User: What is the target, and where does the binder sit?

Reply: It is a DinB superfamily protein from Planctomycetia. The site is a largely hydrophobic helical stretch and its flanking loops, faced by a three-helix minibinder. These binders have not been made or tested; all structures and binding effects are predictions.

User: Here is the target: MGKRKLSFGSLDEAADEIRRLRDGGYQPLVKWNLSECCEHLDKTMQAGMTGSIKPLPWVLRATVFRAMTEAIMAIGRMPGGAPAPPEIAPQEHAEDEPAVIDACLATLDRAAAFQDPLPTHMFSTGMNARKWKRLMCVHAAHHLGNLQPKQG

And the starting binder: QDYMAIIAKQLEKYMEKLEKLLAEIEEAKKKGGDPKKIKKLKKKAATVLRDMVHLVIDWFHVMEDDDDDDDDHHHHFKKIAEKAIEEALEQ

Predicted structure:
């Protein structure tokens, strides 16, 4: 069974999928379990809202990565295979940890309510709160698509 | 070997090369700003950026499992990225 192609119209829908996987059980198709996915999503959203991570050089953010980010939002999918930068990589979790999952759900609520101005984005110029939320929806779908719900 | 991981690793190498070129441009500006040297370095940086655009297009291609990728998105992406590269390096 391959990766699911999820599409979230809002961060609330991503939160609903996390609750579904938490409550109904799931099978990971790749290395990361739900807690690792949640920690990565959590760190990524926090970095976007706080501007805490040093941005890439402006020339990259204004050219290659600006175009890449626009394509991701237009297509609704992002390419995988790159390791997460250390600042947003999850710790190893042998089993799911409710506190890690709940923290991500709380961050999703804050991100959904986030208003401009958006801090300087690590990867792309031209971001505002609305586009950033769209990007976070695609990002959540990318990672959660690797978790297969158990169905009775 | 996953093609996605190979592409991402190559993108990292281009990013390191670009950062070195940008540092060399700044150093050349500090040393009296030889216009010929700065122009050569900017041309090298533009080449690296264009190679990265092609690599990103390949990355999206590998993400698609078949031939139904949207050529309009890829053409639009390349055109926008090339214009942005030209404008960014004129500064």
């Amino acid at each position: 069974m391959g990766k699911r192609k999820l599409s979230f119209g809002s961060l609330d829908e991503a939160a609903d999928e996390i609750r579904r996987l938490r409550d109904g059980g799931y099978q990971p198709l790749v290395k990361w379990n739900l807690s690792e996915c949640c920690e990565h999503l959590d760190k990524t959203m926090q970095a976007g809202m706080t501007g805490s991570i040093k941005p890439l050089p402006w020339v990259l953010r204004a050219t290659v990565f600006r175009a890449m980010t626009e394509a991701i939002m237009a297509i609704g999918r992002m390419p995988g295979g790159a390791p997460a930068p250390p600042e947003i990589a999850p710790q190893e979790h042998a089993e799911d940890e409710p506190a890690v999952i709940d923290a991500c759900l709380a961050t999703l609520d804050r991100a959904a309510a986030f208003q401009d101005p958006l801090p300087t984005h690590m990867f792309s110029t031209g971001m505002n709160a609305r586009k950033w939320k769209r990007l976070m929806c695609v990002h959540a779908a990318h990672h959660l698509g690797n978790l297969q719900p158990k169905q009775g | 070997q996953d093609y996605m991981a190979i592409i991402a690793k190559q993108l990292e190498k281009y990013m390191e090369k670009l950062e070195k070129l940008l540092a060399e441009i700044e150093e050349a500006k500090k040393k009296g700003g030889d216009p010929k040297k700065i122009k050569k370095l900017k041309k090298k940086a533009a080449t690296v950026l264009r190679d990265m655009v092609h690599l990103v297009i390949d990355w999206f291609h590998v993400m698609e499992d078949d031939d139904d990728d949207d050529d309009d998105h890829h053409h639009h992406f390349k055109k926008i990225a090339e214009k942005a590269i030209e404008e960014a390096l004129e500064q």

Binder Ala84, in helix 3, touches target Thr63. Is the Ala84Asp variant predicted to retain less affinity than the start?

Reply: No, it is predicted to hold more, and becomes the running best. Aspartate still meets Thr63, so the contacts leave the gain unexplained.

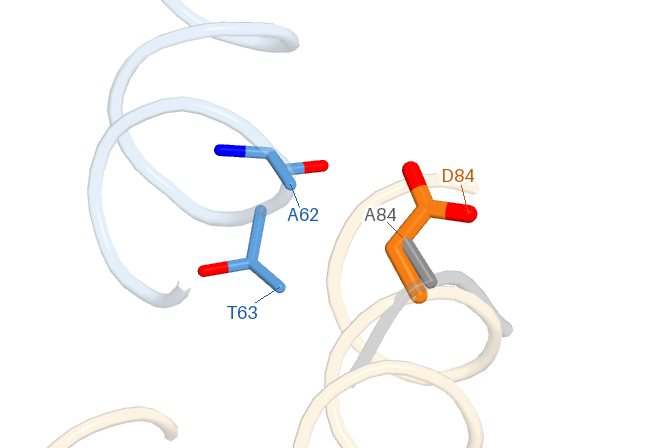
Ala84Asp near target Ala62 and Thr63, with the old side chain gray, the new orange and target residues blue. The close-ups each come from a single predicted structure, whose polar contacts are dashed; only those that persist from model to model count as bonds in the text.

User: Binder Met4, in helix 1, touches target Gly80; Phe60, in helix 2, contacts target Met68, Ala71, Ile72, Ile75 and Pro79. What's Met4Glu/Phe60Leu likely to do to binding?

Reply: Likely diminish it greatly. No reliable bound arrangement emerges. Leucine may underfill that hydrophobic patch, though either substitution could be responsible.

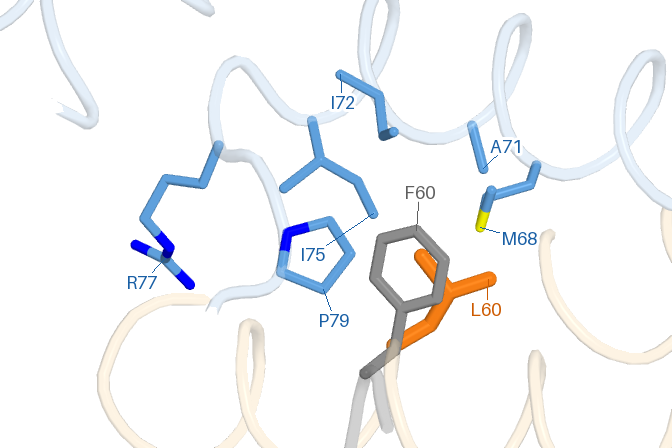
Phe60Leu among target Met68, Ala71, Ile72, Ile75 and Pro79.

User: Consider Asp65Glu/Ala88Ile. Binder Asp65 forms a salt bridge with target Lys5, and Ala88 touches target Trp58. Does it raise, lower or preserve predicted binding?

Reply: Preserves it, so the running best stays. Glu65 loses the bridge, while Ile88 also reaches target Val59, Ala62 and Thr63. Loss and gain may cancel.

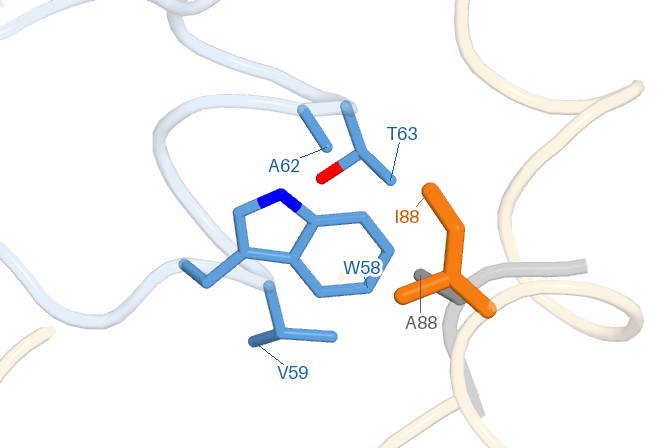
Ala88Ile beside target Trp58, Val59, Ala62 and Thr63.

User: Binder Leu11 rests against target Phe65, and Val53 grazes target Val64. Is Leu11Val/Val53Ile expected to retain less affinity than the running best?

Reply: No, about the same is expected, and it is not kept. The shorter Val11 only brushes Phe65 while the longer Ile53 settles against Val64, plausibly an even trade.

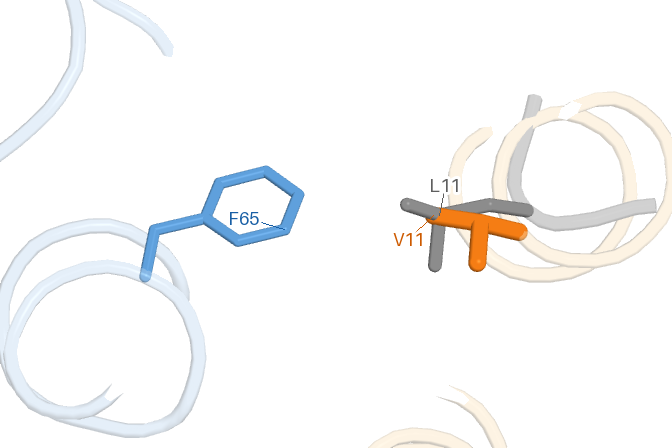
Leu11Val beside target Phe65.

User: Binder Trp59, in helix 2, contacts target Met68, Pro79, Gly80 and Ala82, hydrogen-bonding to Gly80's backbone. What's Trp59Val likely to do?

Reply: Likely diminish binding sharply, leaving no dependable placement on the target. Valine has neither the broad ring nor its hydrogen-bond donor, and probably cannot hold this loop.

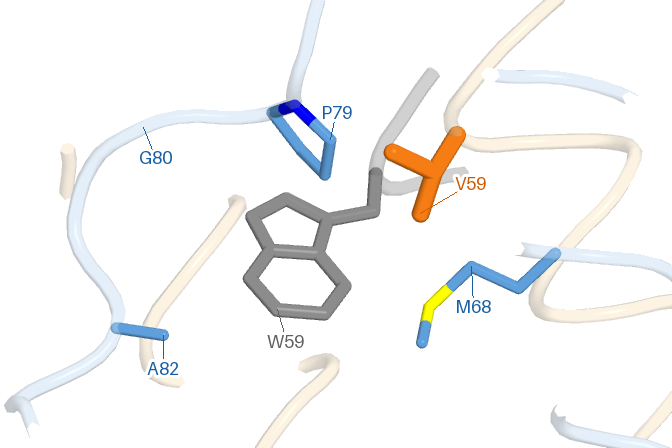
Trp59Val near target Met68, Pro79, Gly80 and Ala82.

User: Consider Glu19Ser, in helix 1, where the glutamate lies against target Pro57. Does predicted binding rise, fall or hold?

Reply: It falls a long way. Serine makes no lasting target contact. That explains little, since Leu11Val/Val53Ile also loses the Pro57 contact without apparent cost.

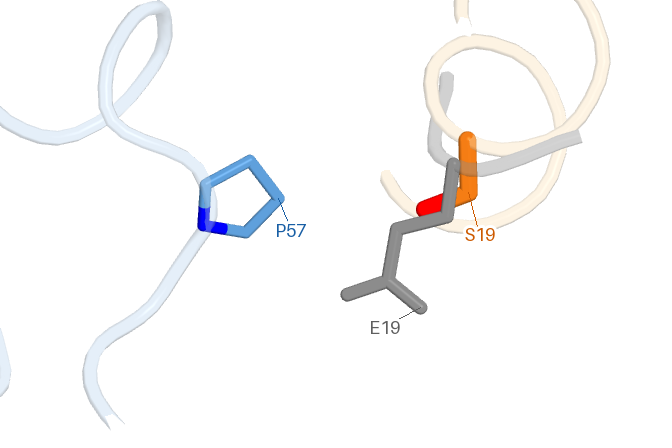
Glu19Ser near target Pro57.

User: Binder Glu64 forms a salt bridge with target Arg77, and His73 touches target Ile75. Is Glu64Thr/His73Tyr predicted to retain less affinity?

Reply: No, it is predicted to hold more, and both substitutions carry forward. Thr64 just skims Arg77, and Tyr73 skims target Ala71 and Ile75. However, binder His76 now meets target Glu70 and Ala71, and Ile80 takes over from Asp84 at target Thr63. Helix 3 may sit better, but neither substitution can be credited alone.

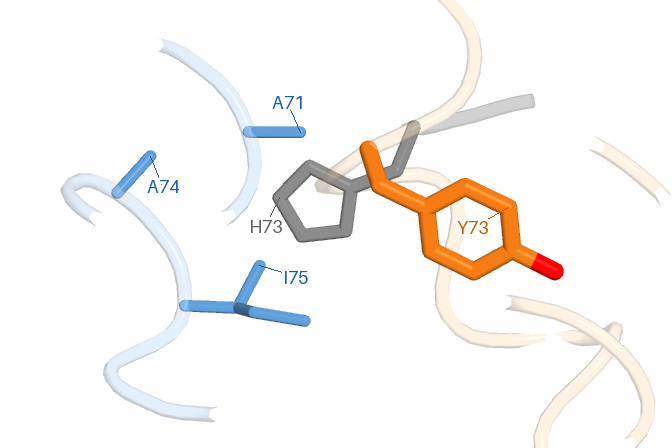
His73Tyr near target Ala71, Ala74 and Ile75.

User: Binder Met15 contacts target Leu56, Leu60 and Phe65, and Phe60 occupies its hydrophobic patch. What's Met15Leu/Phe60Leu likely to do?

Reply: Likely diminish binding. The binder shifts, Leu15 keeps only target Leu60, and the binder's new Leu60 misses target Met68. Both replacements are hydrophobic, so reach and shape probably matter too.

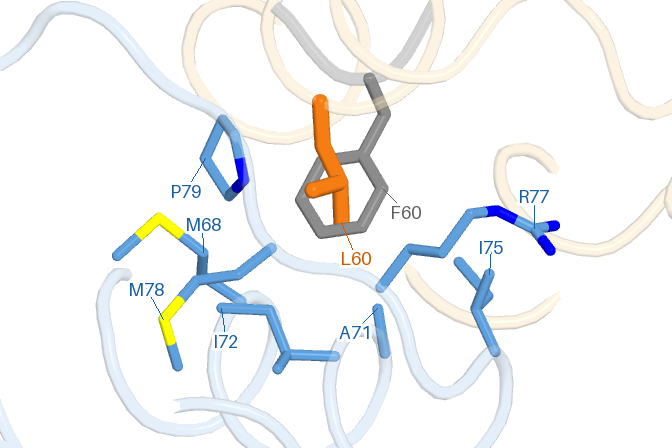
Phe60Leu among target Met68, Ala71, Ile72, Ile75 and Pro79.

User: Consider Leu11Tyr, replacing the helix 1 leucine against target Phe65. Does it raise, lower or preserve predicted binding?

Reply: Lowers it severely, and the binder has no convincing position. Since the smaller valine is tolerated alongside Val53Ile, tyrosine is probably too bulky or too polar here.

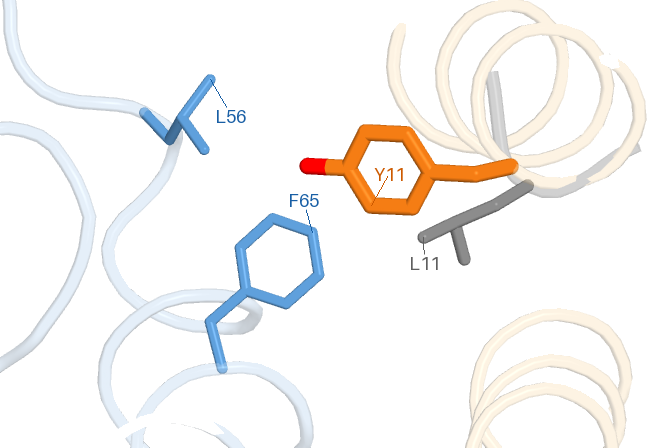
Leu11Tyr, laid onto the earlier pose, near target Leu56 and Phe65.

User: Binder Met4 touches target Gly80, while Leu55 has no stable target contact. Is Met4Glu/Leu55Thr expected to retain less affinity?

Reply: No, about the same is expected, so it is not adopted. Glu4 hydrogen-bonds to Gly80's backbone, and Thr55 stays out of contact. Glutamate seems acceptable here, pointing to Phe60Leu as the likelier liability in Met4Glu/Phe60Leu.

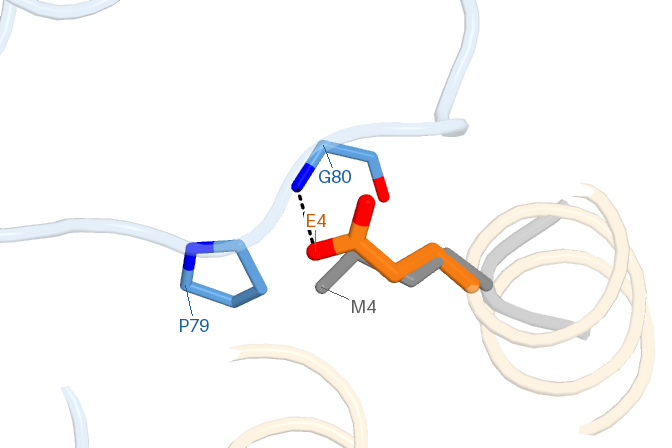
Met4Glu beside target Pro79 and Gly80.

User: In helix 2, Leu49 lightly touches target Val59, Leu60, Thr63 and Val64, while Ile57 has no regular partner on the target. What's Leu49Glu/Ile57Val likely to do to binding?

Reply: Likely nothing, and the running best stands. Glu49 hydrogen-bonds to Thr63, perhaps offsetting the cost of a charge near hydrophobic residues. Val57 remains out of contact.

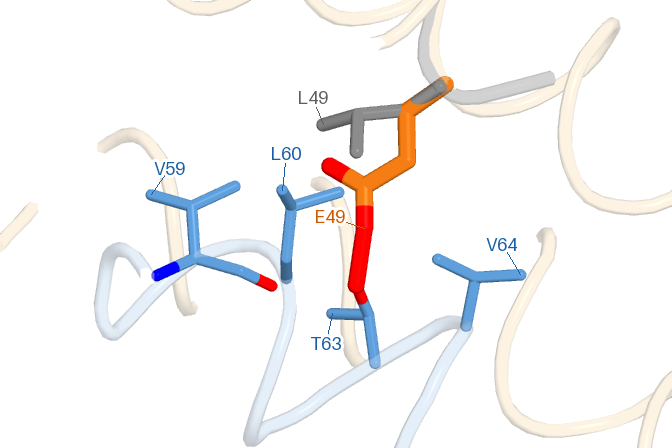
Leu49Glu near target Val59, Leu60, Thr63 and Val64.

User: Consider Trp59Met/Met63Ala. Binder Trp59 holds the loop around target Gly80; Met63 lies along target Arg77, Met78 and Pro79, with a backbone hydrogen bond to Arg77. Does predicted binding rise, fall or hold?

Reply: It falls steeply. Both replacements touch only Pro79, and both hydrogen bonds vanish. The smaller side chains probably leave the loop unsupported, though their shares cannot be separated.

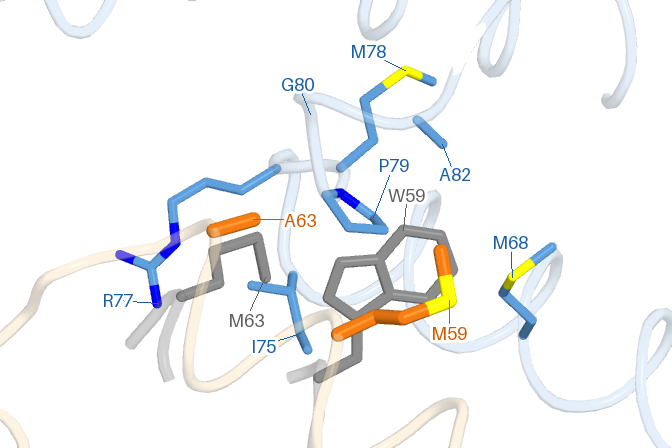
Trp59Met/Met63Ala beside target Met68 and the loop from Arg77 to Ala82.

User: Binder Ala8 touches target Ala82, and Phe60 sits in the patch around target Ile72. Is Ala8Tyr/Phe60Tyr predicted to retain less affinity?

Reply: Yes, far less is predicted. The binder moves; Tyr8 still meets Ala82, but Tyr60 keeps only target Ala71 and Ile75. Its hydroxyl may suit the nonpolar patch poorly, or Tyr8's bulk may displace helix 1.

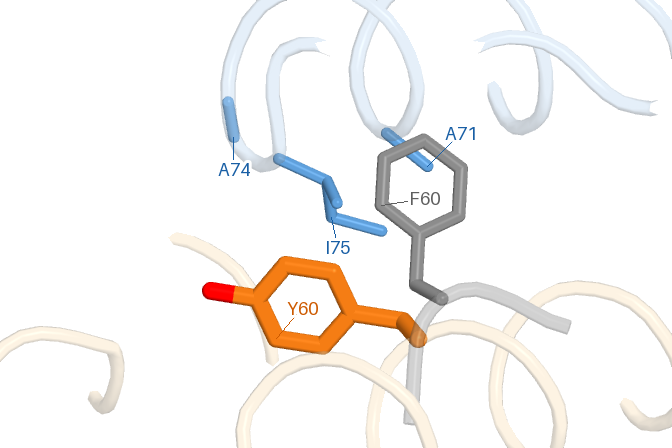
Phe60Tyr near target Ala71, Ala74 and Ile75, with the old binder laid onto the new pose.

User: What's Met63Tyr likely to do, given that the methionine runs along target Arg77, Met78 and Pro79?

Reply: Likely diminish binding substantially. Tyrosine touches only Pro79, and the backbone hydrogen bond to Arg77 disappears. Flexible methionine may follow this loop as neither a rigid ring nor a short alanine can.

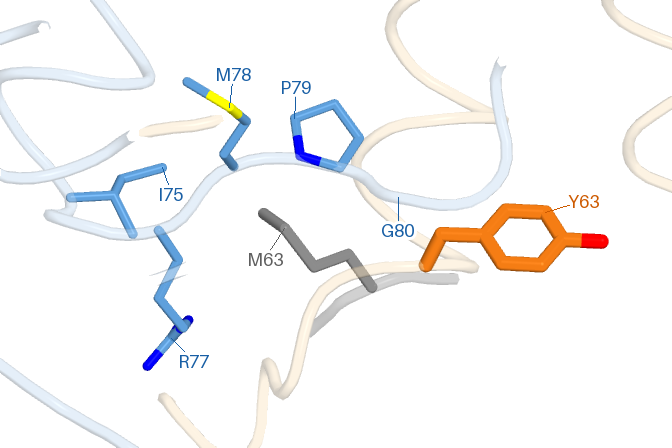
Met63Tyr near target Ile75, Arg77, Met78 and Pro79.

User: Consider Leu18Phe/Met52Gly. Binder Leu18 contacts target Leu60, and Met52 contacts target Leu60 and Val64. Does it raise, lower or preserve predicted binding?

Reply: Lowers it drastically, with no trustworthy complex. Glycine removes a hydrophobic side chain and may loosen helix 2, while phenylalanine could crowd the interface.

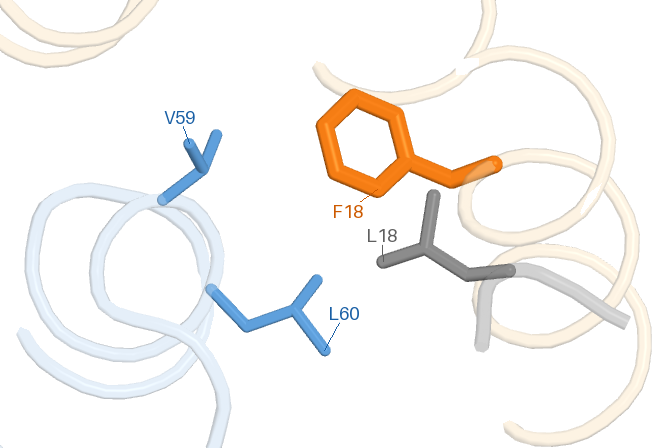
Leu18Phe near target Val59 and Leu60.

User: Binder Glu19 touches target Pro57, and Ile80 rests on target Thr63 and Ala67. Is Glu19Met/Ile80Lys expected to retain less affinity?

Reply: Yes, much less is expected. The binder shifts. Met19 keeps Pro57, but Lys80 loses the isoleucine's contacts and approaches target Arg66. Repulsion between positive charges may contribute, although Glu19Ser shows that position 19 is sensitive too.

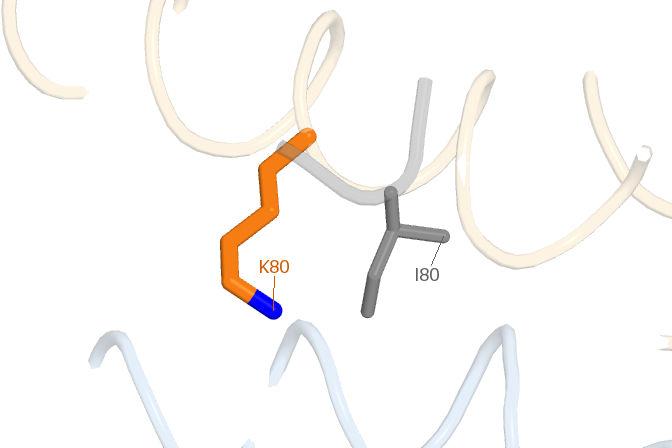
Ile80Lys, with the old binder laid onto the new pose and no target residue close enough to draw.

User: Binder Met4 touches target Gly80, and Leu18 contacts target Leu60. What's Met4Glu/Leu18Ala likely to do?

Reply: Likely enhance binding, and it becomes the running best. Glu4 hydrogen-bonds to Gly80's backbone, while Ala18 only grazes Leu60. Binder Ala5 gains target Gly81, and Met52 gains target Phe65 as Leu11 loses it. The same hydrogen bond brings no net gain in Met4Glu/Leu55Thr, so the smaller Ala18 may help the helices settle, but it is never tried alone.

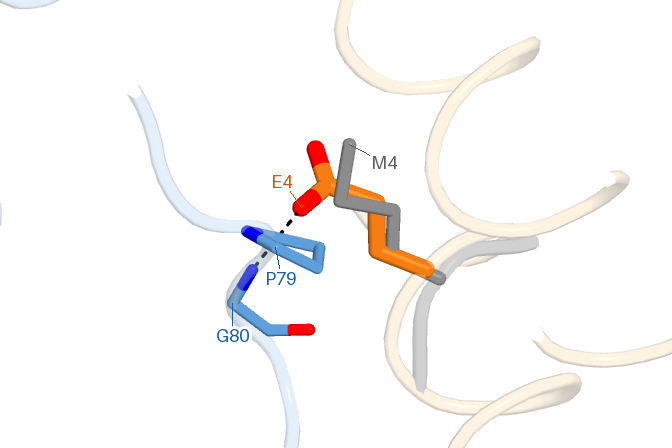
Met4Glu beside target Pro79 and Gly80.

User: Which design is best overall?

Reply: The one carrying Met4Glu/Leu18Ala/Glu64Thr/His73Tyr/Ala84Asp, predicted to bind far better than the start, with a confidently modelled interface: QDYEAIIAKQLEKYMEKAEKLLAEIEEAKKKGGDPKKIKKLKKKAATVLRDMVHLVIDWFHVMTDDDDDDDDYHHHFKKIAEKDIEEALEQ

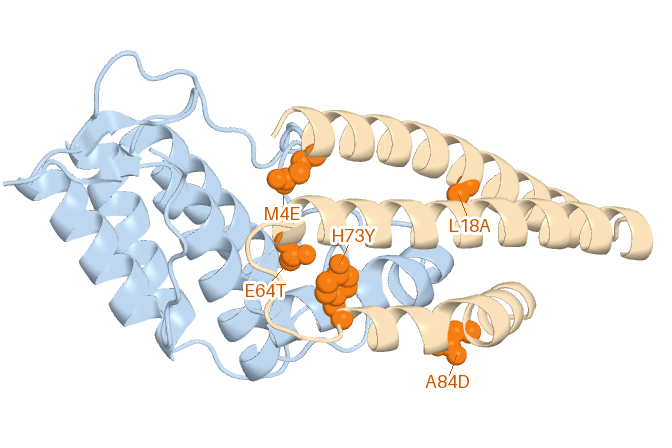
The final complex, target pale blue and binder pale orange, with side chains that differ from the start as orange spheres.

User: What does this target want from a binder?

Reply: The predictions favor a hydrophobic core on helix 2: tryptophan at 59 to cover target Pro79 and hydrogen-bond to Gly80, phenylalanine at 60 between target Met68 and Ile75, and flexible methionine at 63 along target Arg77 to Pro79. Around it they favor binder Met15 and Met52 against target Phe65, Ile80 against target Ala67, and Glu19, Asp84 and the Glu4/Ala18 and Thr64/Tyr73 pairs. The evidence for positions 15, 52, 60 and 80 comes only from paired substitutions.

They disfavor shrinking Trp59, tyrosine at 11 or 63, and serine at 19. Less certainly, they argue against replacing Phe60, putting glycine at 52 or placing a positive charge near target Arg66.